# Shaping a minibinder against PhoU

The binding site on PhoU, the phosphate-specific transport system accessory protein from Bacillota, poses a mixed chemical problem. Its helices display nonpolar valines and methionines alongside charged glutamates, lysines and arginines. A binder must cover the former without burying the latter unpartnered.

Target sequence: MKMDESLAAFQALILQMYRKVKTMHELALDILRSGDKEKALQLIYMDDFVNHLEEEINDQAQTVLALLSPVATDLRKVIAGIKIASDLERIGDYAKNIADYVIKKGPAEPPFVGEQAEAIGRLFLAMLDAAMDAYQKEDVAQAYRIPQQDEQINDQFAELSGQIETAVMQGMQMEHVVPLVAMLRNFERAGDHTKNICEHLIYQVKGQHIDFG

Starting design: DRKEAILKFLRLLFKFFRSASDDDDDDDDDFDRLIRFIRDEMPEFLSSDEIEKLIKAAQEAVREFKAQQ

In silico complex, binder last:
Amino acid sequence: MKMDESLAAFQALILQMYRKVKTMHELALDILRSGDKEKALQLIYMDDFVNHLEEEINDQAQTVLALLSPVATDLRKVIAGIKIASDLERIGDYAKNIADYVIKKGPAEPPFVGEQAEAIGRLFLAMLDAAMDAYQKEDVAQAYRIPQQDEQINDQFAELSGQIETAVMQGMQMEHVVPLVAMLRNFERAGDHTKNICEHLIYQVKGQHIDFG
Amino acid sequence: DRKEAILKFLRLLFKFFRSASDDDDDDDDDFDRLIRFIRDEMPEFLSSDEIEKLIKAAQEAVREFKAQQ
Repeated sequence: MKMDESLAAFQALILQMYRKVKTMHELALDILRSGDKEKALQLIYMDDFVNHLEEEINDQAQTVLALLSPVATDLRKVIAGIKIASDLERIGDYAKNIADYVIKKGPAEPPFVGEQAEAIGRLFLAMLDAAMDAYQKEDVAQAYRIPQQDEQINDQFAELSGQIETAVMQGMQMEHVVPLVAMLRNFERAGDHTKNICEHLIYQVKGQHIDFG
Repeated sequence: DRKEAILKFLRLLFKFFRSASDDDDDDDDDFDRLIRFIRDEMPEFLSSDEIEKLIKAAQEAVREFKAQQ
């Protein structure tokens, strides 16, 4: 088997994992508004598939290292791919955590929380799509620009936080706010790992270790 | 007053979950600060039942958050 064919197959698995993780997050946004516990359980099952894809990616990496002995850029593609798969698995875990919240607590309430979480989630998904497009094209310039999208996400969180404060002043029970804030944190965590994907792509292409923070 | 206590609780709560992702000793200090505020400052404005529910919710959410890391 040729190096180029093996690395292309390796990358195809990573892109498959990304598509599944994206689907999980789209479903997470739906269930936060609907409270559909059957769909939430479906999402948790999808996480098993994502975990198996990560295992397959790691196995493929081990096979490439053992049989083809990649060097320089080819070696960095394998190392970066392993790390990107790890970030995607974490991003999938965050969608599962949102589903777990719905199973335990029902839909996000009041309804404005689910609406604002959807807006935040769509910004995150656009960021993830851009990061994975840059990965597929080895577009380092795009990878450097993607962390700017995190600022929009942070601005939306600040707005949502203010709305929650107003809702508590108007009678929302504070003990319900605690798990809600914890659940919403999963969107910020997903954005952070998306920045890590961009760091790993820059390492893959340029051999540089970047920390976007 | 009651509004000021609620706002400070919310700021401490948001601060705790923001710092907890950094995975250092500061998140334990922020959690202790949150719990002490609930116990020491909020009883003037909340019933004993409300305080107990709030502490239980905070403890449960922190346990789940740490298990997810």

All structures and binding effects described here are computed, not measured. The binder has 69 residues in three helices, and every residue numbered above 69 belongs to the target. Each mutant is made from, and compared with, the best design so far, called the incumbent.

## Mutant 1

Leucine 10 to isoleucine, in helix 1, is paired with phenylalanine 65 to tyrosine, in helix 3. The leucine lies against the target's Glu165 and the phenylalanine against Arg189.

By the model, binding is about as likely as before, so the starting design stays. Ile10 adds contact with the target's Ile164, while Tyr65 moves to Arg185. Both substitutions are conservative, which may explain the tolerance.

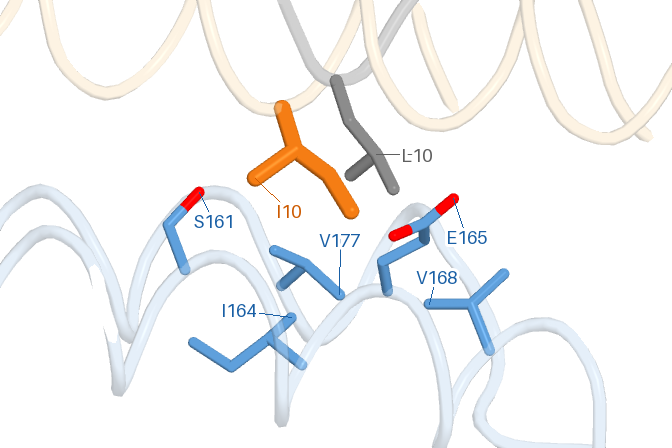
Leucine 10 to isoleucine near the target's Ile164 and Glu165, with the old side chain gray, the new one orange and target residues blue. The close-ups each come from a single predicted structure, whose polar contacts are dashed; a bond that most other predictions lack is treated as absent in the text.

## Mutant 2

The substitutions are lysine 53 to phenylalanine and glutamine 69 to asparagine. Lys53, in helix 3, rests on the target's Glu175, and the terminal Gln69 only grazes Arg90 and Arg189.

The model rates this mutant far less likely to bind. It finds no reliable pose, so new contacts cannot be read. Losing a positive charge beside a glutamate is a plausible cause, though the substitutions are not separated.

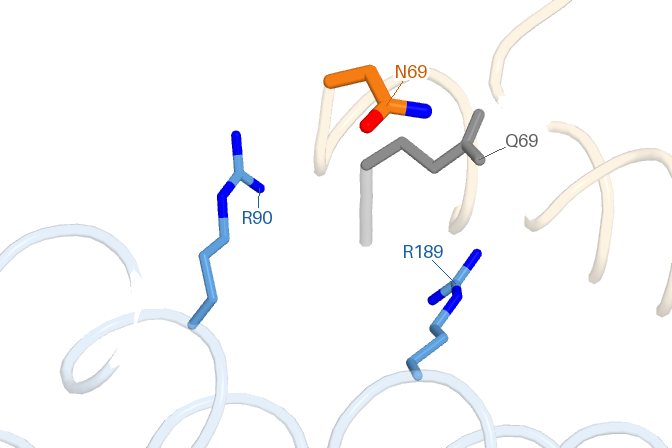
Glutamine 69 to asparagine, with the target's Arg90 and Arg189.

## Mutant 3

Helix 1 receives leucine 13 to valine and phenylalanine 17 to glutamate. Leu13 covers the target's Val177, Val178 and Val181, while Phe17 meets Val181 and Ala182.

Predicted binding becomes far less likely. The shorter Val13 no longer reaches Val177, and Glu17 lies against Val181 and Arg185. Thinner packing and the cost of stripping water from a carboxylate could each contribute.

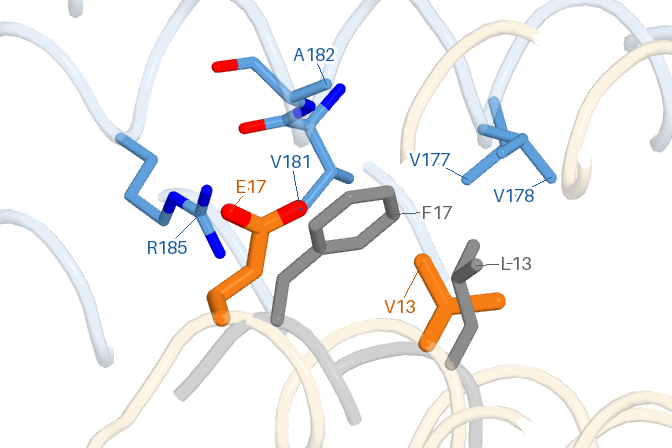
Leucine 13 to valine and phenylalanine 17 to glutamate, with the target's Val177, Val178, Val181, Ala182 and Arg185.

## Mutant 4

The only substitution is phenylalanine 9 to tryptophan, at a helix 1 position that touches the target's Met174.

This mutant is more likely to bind, by the model, and becomes the incumbent. Trp9 keeps Met174 and also reaches Val177, so its larger ring probably buries more nonpolar surface.

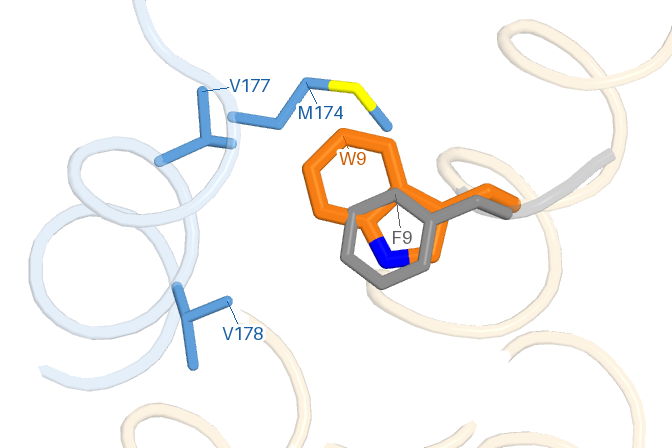
Phenylalanine 9 to tryptophan beside the target's Met174, Val177 and Val178.

## Mutant 5

Phenylalanine 17 to tyrosine accompanies phenylalanine 65 to tryptophan. In the incumbent, Phe17 contacts the target's Val178, Val181, Ala182 and Arg185, with a backbone hydrogen bond to that arginine. Phe65 leans on Arg189.

The model judges binding less likely. Tyr17 leaves the valines for Phe157, Leu184, Arg185 and Glu188, and Trp65 spans Arg185 and Arg189. The binder's Arg11 gains a salt bridge to Glu165, but Arg18 loses its bridge to Glu188 and Trp9 leaves Val177. One or both enlarged rings may disturb the fit.

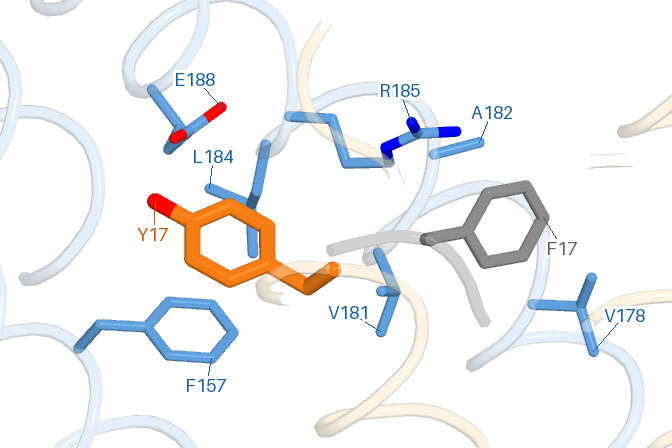
Phenylalanine 17 to tyrosine among target residues including Phe157, Val181, Leu184, Arg185 and Glu188.

## Mutant 6

Next comes glutamine 68 to histidine, near the end of helix 3. The glutamine touches the target's Asn97 and hydrogen-bonds to it.

The result is a design predicted to be less likely to bind. His68 still touches Asn97 but hydrogen-bonds to Asp100 instead. The flexible amide may suit this spot better than a rigid ring, so one hydrogen bond need not substitute for another.

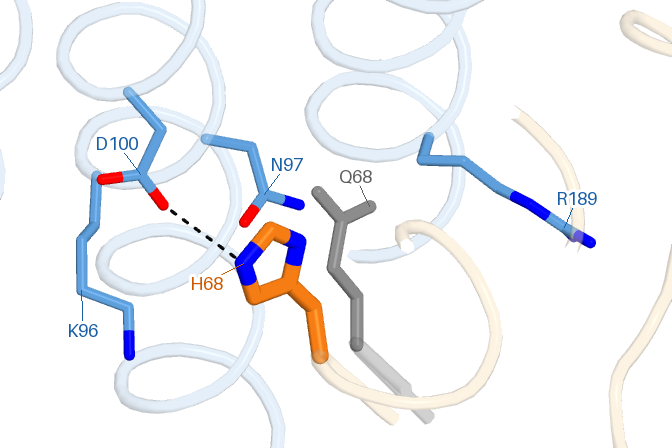
Glutamine 68 to histidine, with the target's Lys96, Asn97, Asp100 and Arg189.

## Mutant 7

Lysine 3 to arginine is combined with phenylalanine 17 to valine. Lys3, early in helix 1, lies on the target's Met169, and Phe17 covers Val178, Val181, Ala182 and Arg185.

By the model, the pair is far more likely to bind, and both substitutions enter the incumbent. Arg3 keeps Met169 and adds a salt bridge to Glu165, while Val17 retains Val181, Ala182 and Arg185. The binder's Asp22 now pairs with Arg185, the backbone of Ser21 hydrogen-bonds to Arg189, and Phe65 reaches Ala182. A compact nonpolar residue at 17 may let these neighbors settle closer, but neither substitution can be credited alone.

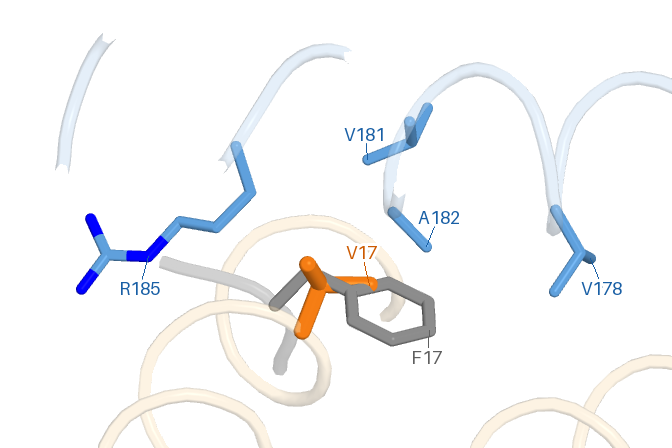
Phenylalanine 17 to valine facing the target's Val178, Val181, Ala182 and Arg185.

## Mutant 8

Leucine 13 to asparagine alters a residue that now sits on the target's Val178 and Val181.

Binding is far less likely in the model, which cannot place the binder with confidence. Asparagine is close to leucine in size, but valine side chains offer its amide no hydrogen bonds. The position appears to need nonpolar packing.

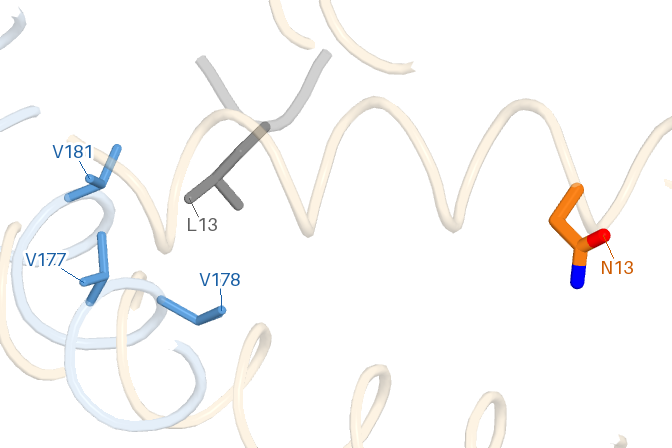
Leucine 13 to asparagine, laid onto the earlier design's pose, with the target's Val177, Val178 and Val181.

## Mutant 9

This mutant carries isoleucine 6 to proline and leucine 13 to tryptophan. Ile6 contacts the target's Glu165, Val168 and Met169, and Leu13 contacts Val178 and Val181.

The predicted chance of binding falls steeply. The pose shifts, Pro6 moves to Met174, and Arg3 loses both Glu165 and Met169. Trp13 keeps the valines and hydrogen-bonds to the backbone of Val178. Proline may distort helix 1, tryptophan may be too bulky, or both.

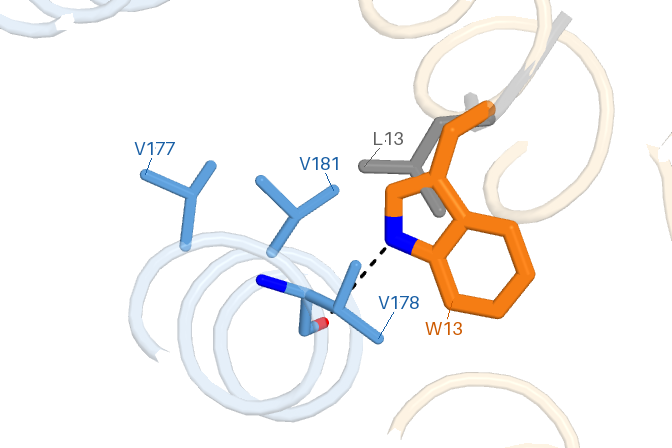
Leucine 13 to tryptophan against the target's Val177, Val178 and Val181.

## Mutant 10

Lysine 53 to leucine changes the helix 3 residue that rests on the target's Glu175.

The model finds this design far less likely to bind and yields no dependable pose. Here the substitution stands alone. Together with mutant 2, it suggests that a nonpolar side chain is a poor neighbor for this glutamate, even though the lysine forms no modelled salt bridge.

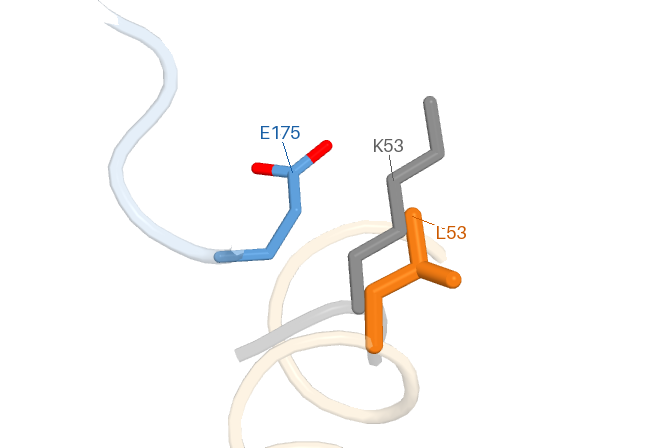
Lysine 53 to leucine beside the target's Glu175.

## Mutant 11

Arginine 3 to lysine is joined by alanine 57 to methionine. Arg3 bridges to the target's Glu165 and touches Met169. Ala57, in helix 3, fits against Glu175 and Val178.

Binding becomes much less likely, according to the model. Lys3 keeps only Met169, Met57 contacts Val178 and Pro179, and Val17 loses Ala182. The missing salt bridge may matter, as may crowding from a long side chain in alanine's place.

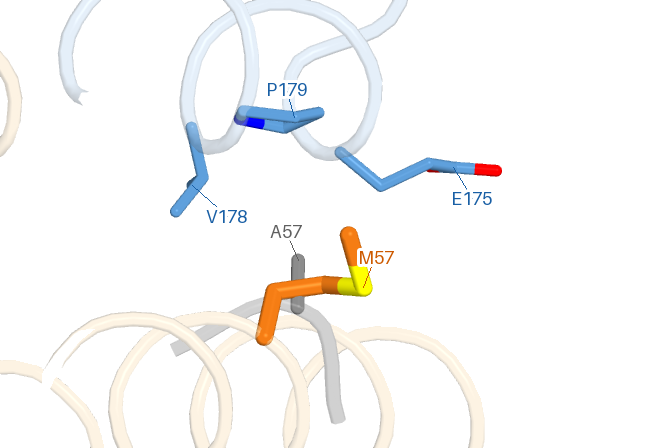
Alanine 57 to methionine, with the target's Glu175, Val178 and Pro179.

## Mutant 12

The substitutions are arginine 18 to histidine and glutamine 68 to methionine. Arg18, in helix 1, forms a salt bridge with the target's Glu188 but also lies against the like-charged Arg185. Gln68 hydrogen-bonds to Asn97.

This combination is far less likely to bind, by the model. His18 gives up Glu188 and hydrogen-bonds to Arg185, while Met68 merely touches Asn97. The lost bond to Asn97 echoes mutant 6, although histidine may share the blame.

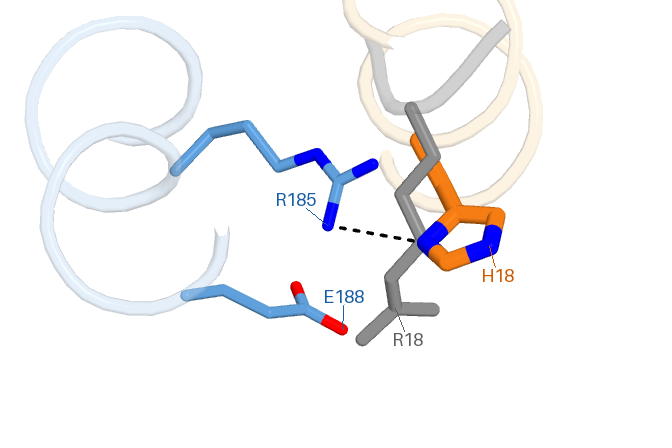
Arginine 18 to histidine near the target's Arg185 and Glu188.

## Mutant 13

Arginine 3 to methionine comes with serine 21 to isoleucine. Arg3 engages the target's Glu165 and Met169. Ser21, in helix 1, hydrogen-bonds to Arg185 and, through its backbone, to Arg189.

The model puts the likelihood of binding far lower. Met3 retains only Met169, and Ile21 lies on Arg185 without either hydrogen bond. Both changes leave charged target residues with fewer polar partners, a likely cost.

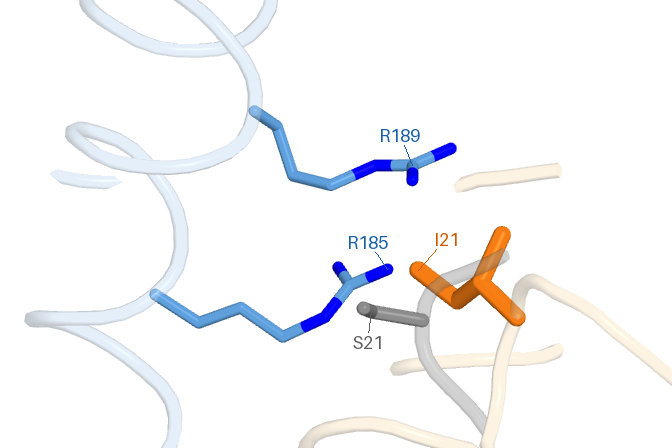
Serine 21 to isoleucine, with the target's Arg185 and Arg189.

## Mutant 14

Phenylalanine 14 to lysine, in helix 1, is paired with alanine 58 to valine, in helix 3. Phe14 contacts the target's Ser161 and Val181, whereas Ala58 scarcely reaches Val178.

The mutant is predicted to be more likely to bind, and it replaces the incumbent. Lys14 hydrogen-bonds to Ser161, and Val58 packs against Val178. The binder's Arg2 gains a hydrogen bond to the backbone of Met169, while Leu54 loses Glu175. Either the polar pairing or the fuller packing could account for the gain.

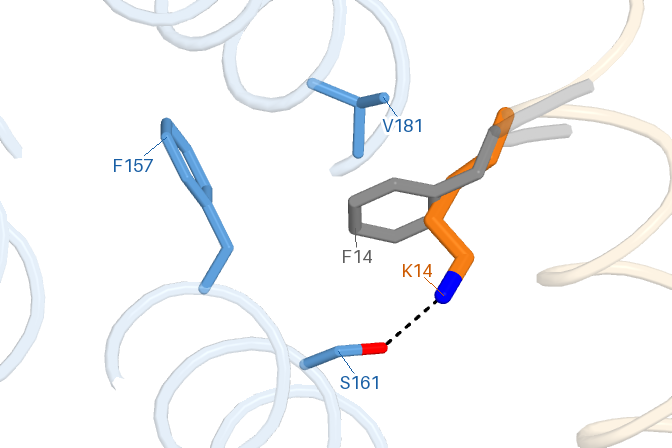
Phenylalanine 14 to lysine, with the target's Phe157, Ser161 and Val181.

## Mutant 15

Isoleucine 6 to valine accompanies arginine 18 to lysine. Ile6 rests on the target's Val168 and Met169, while Arg18 lies against Arg185 and bridges to Glu188.

By the model, the likelihood of binding is essentially unchanged, and the incumbent stays. Val6 keeps the same partners, and Arg2 gains contacts with Val168 and Met169. Lys18 loses the salt bridge but also the close approach of like charges, effects that may cancel.

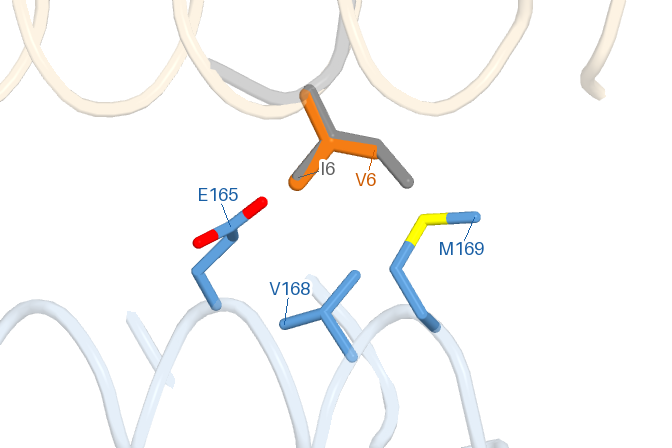
Isoleucine 6 to valine near the target's Glu165, Val168 and Met169.

## The resulting design

The best design is mutant 14, which carries Arg3, Trp9, Lys14, Val17 and Val58. The model places it confidently and rates it far more likely to bind than the starting design.

Final sequence: DRREAILKWLRLLKKFVRSASDDDDDDDDDFDRLIRFIRDEMPEFLSSDEIEKLIKAVQEAVREFKAQQ

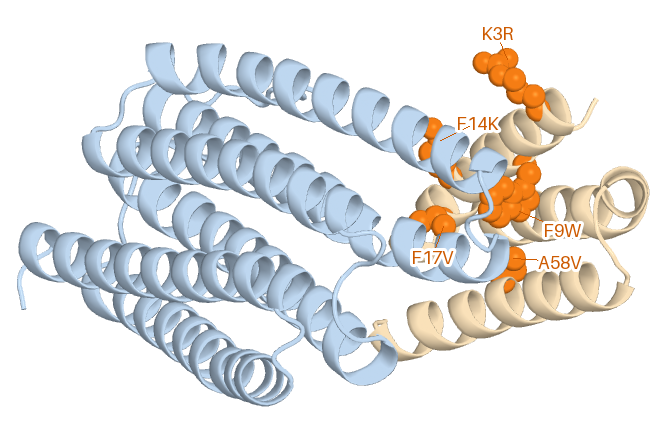
The final complex, with the target pale blue, the binder pale orange and side chains that differ from the start as orange spheres.

## What this target wants from a binder

The predictions favor a closely fitted nonpolar center. Tryptophan at binder position 9 covers the target's Met174 and Val177, and leucine at 13 covers Val177, Val178 and Val181. Compact residues at 17, 57 and 58 complete the patch, and isoleucine or valine at 6 meets Val168 and Met169.

Around this center, they favor polar side chains: Lys53 by the target's Glu175, Gln68 by Asn97, Lys14 by Ser161, and Ser21 and Asp22 by Arg185 and Arg189. Arginine at 3 accompanies the best designs, though its salt bridge to Glu165 is absent from the final model. Arginine or lysine serves at 18.

The clearest changes to avoid, each tested alone, are asparagine at 13, leucine at 53 and histidine at 68. Paired substitutions also caution against proline at 6, resizing 13, glutamate or tyrosine at 17, bulk at 57 and a nonpolar residue at 21.